The target was the tail terminator from Pseudomonadota.

Target sequence: MLELEPVLVQRLAALPAFTGWRISGGTDAANRTRVPGADVRMSGANGAAERRTVSQLQFVWTVGLVVSRGDNAAGELGAAMRAALGALHNWRPGNVAGQEWTELQFANVREAAFSESGLAGFEISFTTTTLVPGQT

Starting antibody Fv, with each chain numbered sequentially: VH: EVQLVQSGAEVKKPGSSVKVSCKASGGTFSAYLYSWVRQAPGQGLEWMGGILPIIGEANYAQKFQGRVTITADESTSTAYMELSSLRSEDTAVYYCARGQQDDKWLLDSWGQGTLVTVSS VL: NFMLTQPHSVSESPGKTVTISCTRSSGSIGDRFIYWYQQRPGSAPTTVIYRNSKRASGVPDRFSGSIDSSSNSASLTISGLKTEDEADYYCQSPGDPLLSMVFGGGTKLTVL

A model of the two together, with the target as the first chain:
């Protein structure tokens, strides 16, 4: 299930708008202080539909975007947000390590909070579903 | 250390197709951008398209859209480029090249090239 | 996509300095990194400069890269020119669609 993380990381890394960006997964040993940066993490899962032997689980995947505050920050974030939305909303990962994933759906966006005062950012969340075998 | 080894030279007739292979040895396969770049005799480098196997997605230069298909087989660490409806101006050396994982546009490894000759 | 335009050929004497230009047709040269490749006859290209100005491993420091927003171009500069520098040189940049890239037309450098 976390095998989708590197797929999402590499899809963002293949976008021209993210050229020169640090792009990291939530399980990576990366220096997340580098900006501009994008951080991909699985942030939760919910049960979706019930079957006795197979469960449909909805996963929430969050892309955190961070830049330095300054005259260009709004433009840089706006371009990155549009690129992330364009690459991920309605995009179907398909089969990843034997699991079939549905199209990602935009869920929400929220302002990110940072302990360091020179940073600005947003978190964009998407949902997607896969089937997980239940206990027999 | 990565090596890219391409299939051998081919002679083709107009209207036919060619499929060139590019086997990667050493290192992981799936997280790299594999590009196909051709060079006609006495001409410059021309990007045809590329594939990023981990996302299962290929894209192509507009000039080749509809004639080129680029695929990858992760089990054999091999990328393929197929060019259809061949014409004499498709006579060229066809290179595969690999981008770095952290900079996909930095083509730091190149195959030896495959000469495709299209003649009537 | 945009185009990258290079002079067809340049020539200069050994010991001198030569500059090869790479002009972007639309959008700003500063929007995306520029990469430079050297190709000798009968060989695959090799990287010289990446990310505008960084030298690849083993490349002499007489090779340098820069960008110029006023002319919307990138430049490869070779100082202390040597006969072994005679080659074709290509600039390259990321393209607009996912996975895409654009090559310049190439410049034949002759050392006379």
């Amino acid at each position: 299930m976390l095998e989708l993380e590197p797929v999402l990381v590499q899809r963002l890394a293949a976008l021209p708008a993210f050229t020169g960006w640090r792009i990291s997964g939530g399980t990576d040993a990366a220096n997340r202080t580098r900006v501009p940066g994008a951080d991909v993490r699985m942030s939760g899962a919910n049960g979706a539909a019930e079957r006795r032997t197979v469960s449909q689980l909805q996963f929430v995947w969050t892309v955190g975007l961070v830049v330095s505050r300054g005259d260009n920050a709004a433009g840089e974030l706006g371009a990155a947000m549009r690129a992330a939305l364009g690459a991920l909303h309605n995009w179907r990962p398909g089969n990843v390590a034997g699991q079939e994933w549905t199209e990602l759906q935009f869920a929400n966006v929220r302002e990110a909070a940072f302990s360091e005062s020179g940073l600005a950012g947003f978190e964009i969340s998407f949902t997607t579903t896969t089937l997980v075998p239940g206990q027999t | 250390e990565v090596q890219l080894v391409q299939s051998g030279a081919e002679v083709k007739k107009p209207g036919s197709s060619v499929k060139v292979s590019c086997k990667a040895s050493g290192g992981t396969f799936s997280a790299y951008l594999y590009s196909w770049v051709r060079q006609a005799p006495g001409q410059g480098l021309e990007w045809m398209g590329g594939i990023l196997p981990i996302i299962g997605e290929a894209n192509y230069a507009q000039k080749f859209q509809g004639r080129v298909t680029i695929t990858a087989d992760e089990s054999t660490s091999t990328a393929y480029m197929e060019l259809s409806s061949l014409r004499s101006e498709d006579t060229a050396v066809y290179y595969c090249a690999r981008g770095q994982q952290d900079d996909k546009w930095l083509l730091d490894s190149w195959g030896q090239g495959t000469l495709v000759t299209v003649s009537s | 996509n945009f185009m990258l335009t290079q002079p067809h050929s340049v020539s200069e004497s050994p010991g001198k300095t030569v500059t090869i230009s790479c002009t972007r047709s639309s959008g700003s040269i500063g929007d995306r990194f520029i990469y430079w490749y050297q190709q000798r006859p009968g060989s695959a290209p090799t990287t010289v400069i990446y990310r505008n100005s960084k030298r690849a491993s083993g490349v002499p420091d007489r090779f340098s890269g820069s960008i110029d927003s006023s002319s919307n171009s990138a430049s490869l500069t070779i100082s202390g020119l040597k006969t072994e520098d005679e080659a074709d040189y290509y600039c390259q940049s990321p393209g607009d669609p996912l996975l895409s890239m654009v090559f310049g037309g190439g410049t034949k450098l002759t050392v006379l």

All structures and effects on binding described here were computed, not measured.

## Design 1: heavy A31→Y

Heavy A31, which lay against target Q10 from CDR-H1, was replaced with tyrosine. The predicted effect was positive, and this design became the current lead. The tyrosine kept that contact and also reached target P6, while light L99 gained a backbone hydrogen bond with target A14. The larger side chain probably covered more of the target helix than alanine could.

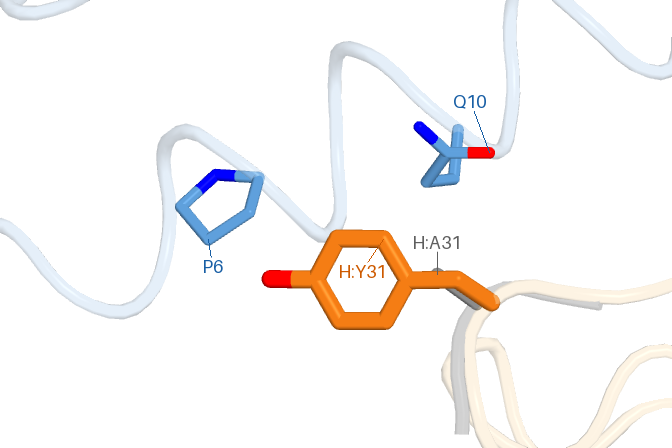
Heavy A31→Y, with the old side chain in gray, the new one in orange, and target P6 and Q10 in blue. Only one of the repeated predictions is pictured each time, with dashes for its possible hydrogen bonds; only those that persist from model to model count as bonds in the text.

## Design 2: heavy W105→F

In CDR-H3, heavy W105 rested on target A14, L15 and P16. Its mutation to phenylalanine was predicted to be neutral, and the current lead was kept. Phenylalanine met the same residues, suggesting that a smaller aromatic ring sufficed for this nonpolar patch.

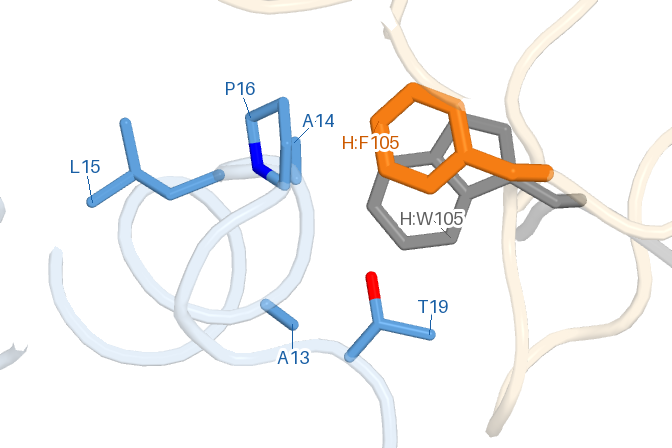
Heavy W105→F beside target A13, A14, L15, P16 and T19.

## Design 3: heavy L52→Y

Tyrosine was next placed in CDR-H2, where heavy L52 contacted target Q10. The calculation strongly disfavored the mutation. No reliable binding geometry emerged, so crowding of the helix by the bulkier ring remained only a possible explanation.

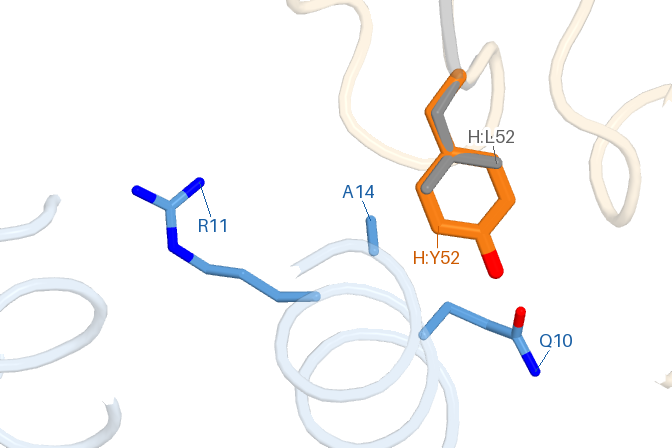
Heavy L52→Y superimposed on the earlier design's pose, with target Q10, R11 and A14.

## Design 4: heavy W105→R

Arginine replaced heavy W105, whose ring covered target A14, L15 and P16. This design was a far poorer predicted binder than the current lead and could not be placed on the target with confidence. A flexible, charged side chain was presumably ill suited to such a hydrophobic surface.

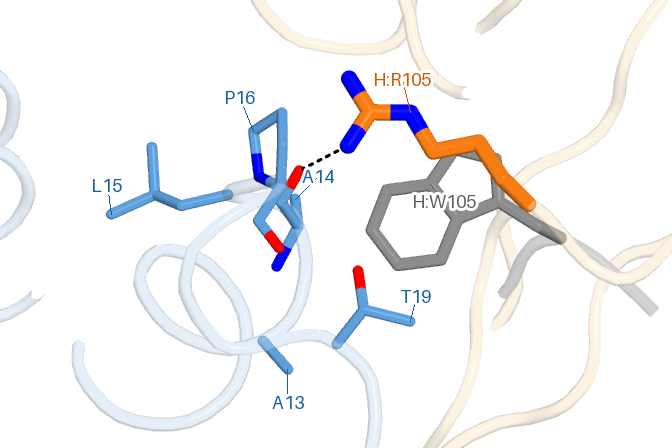
Heavy W105→R near target A13, A14, L15, P16 and T19.

## Design 5: heavy W105→M and light R32→F

Heavy W105, over target A14, L15 and P16, became methionine, while light R32, a CDR-L1 residue against target P16, became phenylalanine. Together the mutations were predicted to weaken binding greatly, and the modelled complex was uncertain. Loss of the aromatic ring at heavy 105 would fit the earlier results, but the effects of the two mutations could not be separated.

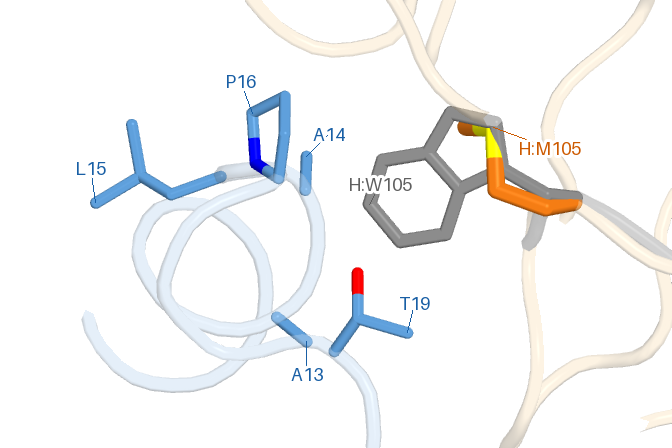
Heavy W105→M overlaid on the earlier design's pose, with target A13 to P16 and T19.

## Design 6: heavy K104→D

Heavy K104 in CDR-H3 formed a hydrogen bond with target Q10 and lay along target A13 and A14. Exchanging it for aspartate had a strongly negative predicted effect and left no dependable model of the interface. Being shorter and oppositely charged, aspartate could probably reproduce neither the hydrogen bond nor the packing.

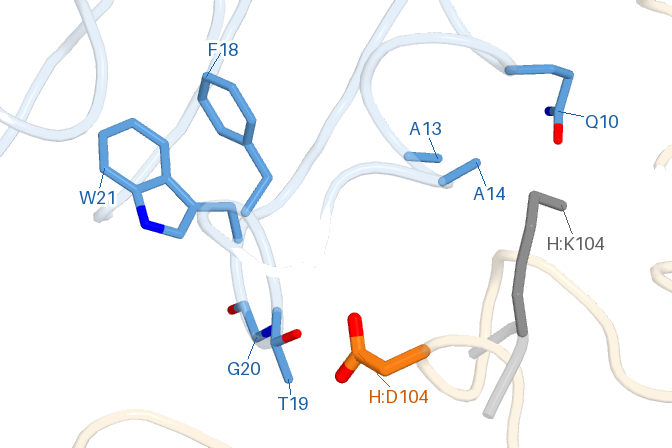
Heavy K104→D set on the earlier design's pose, among target residues including Q10, A13 and A14.

## Design 7: light P97→T and L98→D

In CDR-L3, threonine replaced light P97, which only grazed target P16, and aspartate replaced light L98, which sat against target A14 and L15. The pair was disfavored relative to the current lead. Light T97 remained marginal, light D98 kept target L15 but lost A14, and heavy I55 gained a contact with target W91. A carboxylate on nonpolar surface was a plausible cause, although neither mutation was tested alone.

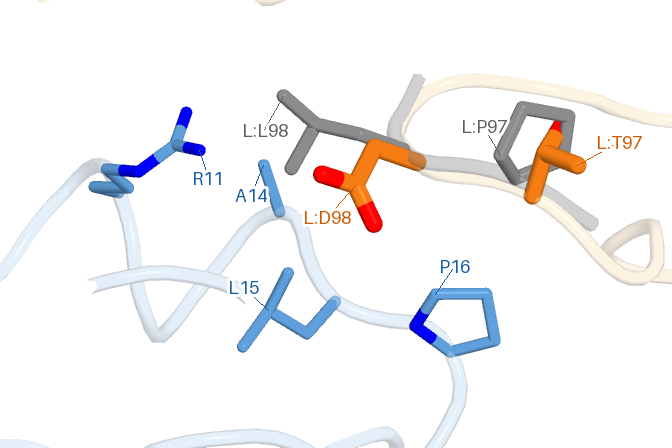
Light P97→T and L98→D with target R11, A14, L15 and P16.

## Design 8: light P94→H

Light P94, a CDR-L3 residue in contact with target P16, was mutated to histidine. Predicted binding was essentially unchanged, so design 1 remained the current lead. The histidine touched target P16 and T19, heavy D103 also met T19, and heavy D102 formed a backbone hydrogen bond with target G20. These gains may have been offset by losses: heavy W105 left target P16, light F33 left target G20, and light L99 lost its hydrogen bond with target A14.

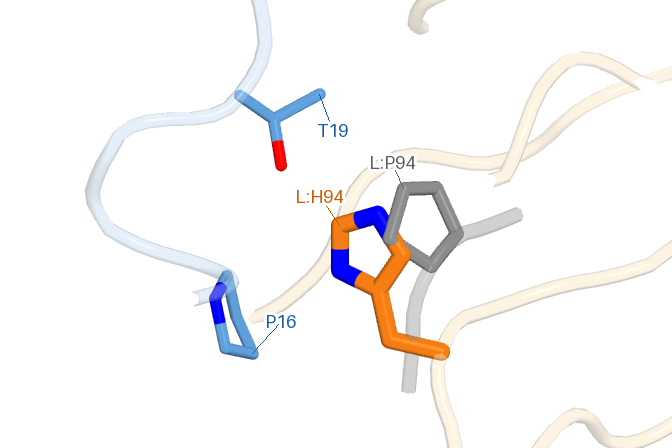
Light P94→H next to target P16 and T19.

## Design 9: heavy I54→H

Histidine was also tried at heavy I54, which nestled against target P6, V7 and Q10 from CDR-H2. The mutation was predicted to be highly deleterious. The new contacts could not be assigned reliably, but a polar ring probably matched the target's proline and valine less well than isoleucine did.

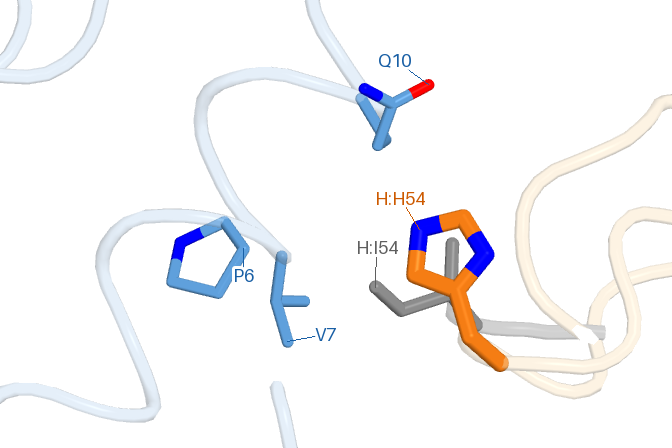
Heavy I54→H superimposed on the earlier design's pose, with target P6, V7 and Q10.

## Design 10: light P94→V

Valine took the place of light P94, beside target P16. The result was a much poorer predicted binder with no well-defined orientation on the target. Because histidine had been tolerated, proline itself did not seem essential; the branching of valine close to the backbone may instead have disturbed the loop.

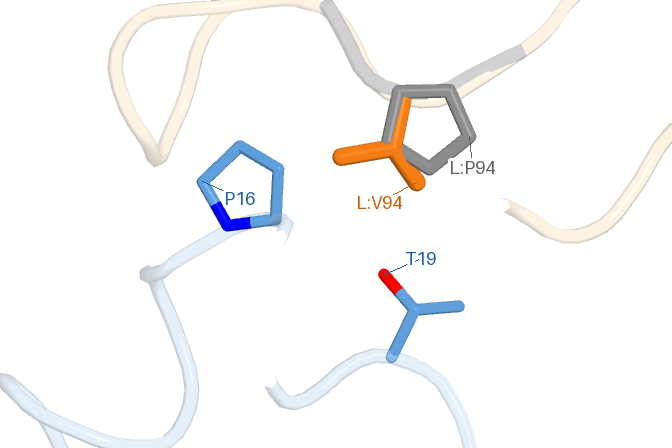
Light P94→V overlaid on the earlier design's pose, with target P16 and T19.

## Design 11: light R32→Y

Light R32, which leaned on target P16, was changed to tyrosine. The calculation favored this design, and it became the current lead, carrying heavy Y31 and light Y32. The new tyrosine still met target P16, whereas light F33 lost its contact with target G20 and light L99 its hydrogen bond with target A14. Aromatic rings often stack well on proline, but the contacts alone did not explain the gain.

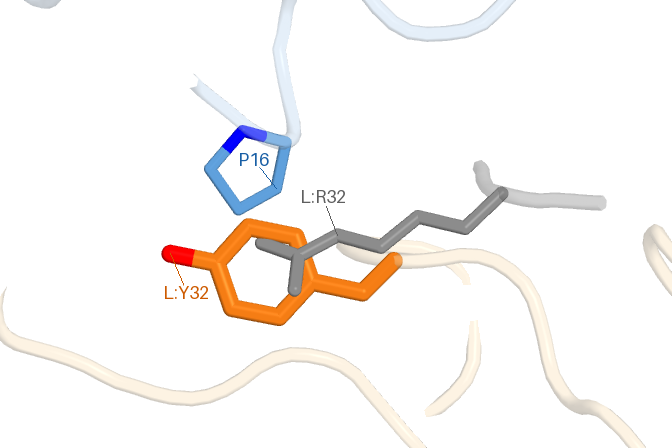
Light R32→Y alongside target P16.

## Design 12: heavy K104→Q and W105→F

In the current lead, heavy K104 hydrogen-bonded to target Q10 and contacted A13 and A14, while heavy W105 rested on target P16. They were mutated to glutamine and phenylalanine, respectively. The predicted effect was strongly negative, and no trustworthy complex was obtained. Phenylalanine alone had been neutral in design 2, which pointed to loss of the lysine, although the background differed and a joint effect remained possible.

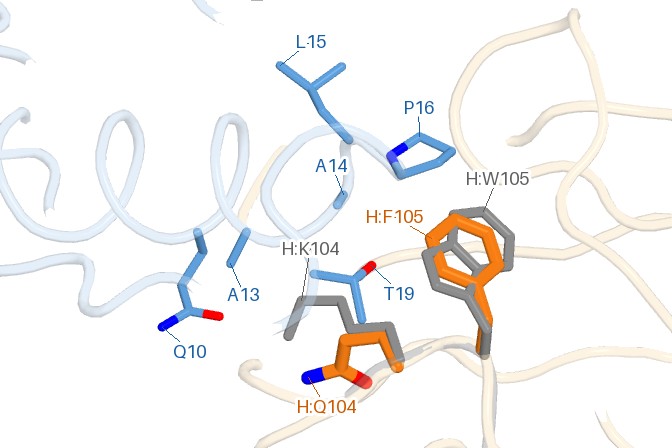
Heavy K104→Q and W105→F set on the earlier design's pose, with target Q10, A13 to P16 and T19.

## Design 13: light R51→Y

Light R51 in CDR-L2 only brushed target T19 and G20. Substituting tyrosine was predicted to weaken binding, and the mutation was not retained. The ring nevertheless packed more closely on both residues, so the contacts did not account for the outcome. The charge or flexibility of arginine may have mattered more than added packing.

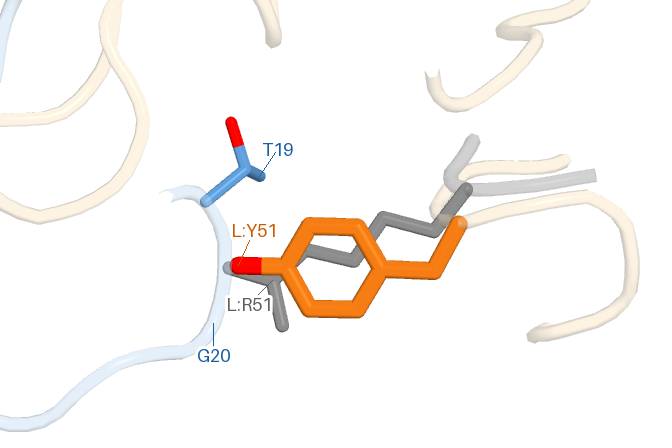
Light R51→Y near target T19 and G20.

## Design 14: light Y32→R and P97→E

Light Y32, against target P16, was returned to arginine, and light P97, which had no persistent target contact in the current lead, became glutamate. The combination was predicted to be beneficial and was carried forward. Light R32 kept the contact with target P16, which light E97 only skimmed. Light F33 regained target G20 and light L99 its hydrogen bond with target A14, while heavy I54 lost target V7. This design differed from design 1 only by light E97, so its advantage over that earlier lead could be traced to the glutamate. Such slight contact suggested an indirect effect, perhaps through loop conformation or charge.

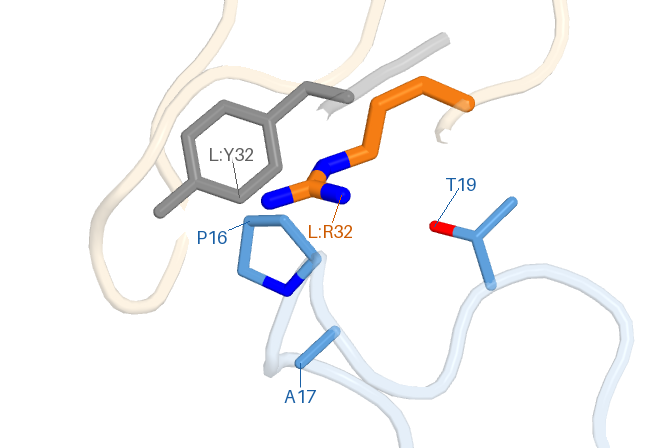
Light Y32→R with target P16, A17 and T19.

## Preferences of the target

Design 14 was the best overall and a far better predicted binder than the starting antibody, from which it differed by heavy A31→Y and light P97→E.

Final sequence: VH: EVQLVQSGAEVKKPGSSVKVSCKASGGTFSYYLYSWVRQAPGQGLEWMGGILPIIGEANYAQKFQGRVTITADESTSTAYMELSSLRSEDTAVYYCARGQQDDKWLLDSWGQGTLVTVSS VL: NFMLTQPHSVSESPGKTVTISCTRSSGSIGDRFIYWYQQRPGSAPTTVIYRNSKRASGVPDRFSGSIDSSSNSASLTISGLKTEDEADYYCQSPGDELLSMVFGGGTKLTVL

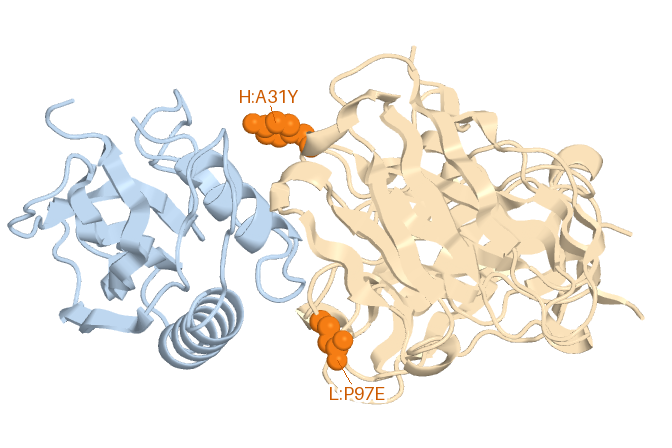
The final complex, with the target in pale blue, the antibody in pale orange, and side chains that differ from the start as orange spheres.

Along the target helix, the predictions favored tyrosine at heavy 31 and aliphatic side chains at heavy 52 and 54, all gathered around target Q10, with lysine at heavy 104 supplying a hydrogen bond to it. Heavy I55 and E57 were never varied, but the former packed against the helix and the latter formed a salt bridge with target R11 and a hydrogen bond with target W91.

Over target A14, L15 and P16, the calculations preferred an aromatic ring at heavy 105 and, less certainly, leucine at light 98. Light 32 accommodated arginine or tyrosine, light 94 accepted proline or histidine, and glutamate was favored at light 97. Light F33 covered target T19 and G20, near which light 51 was better left as arginine. The predictions argued against charge at heavy 105 and probably light 98, replacement of heavy K104, polar rings at heavy 52 and 54, and valine at light 94.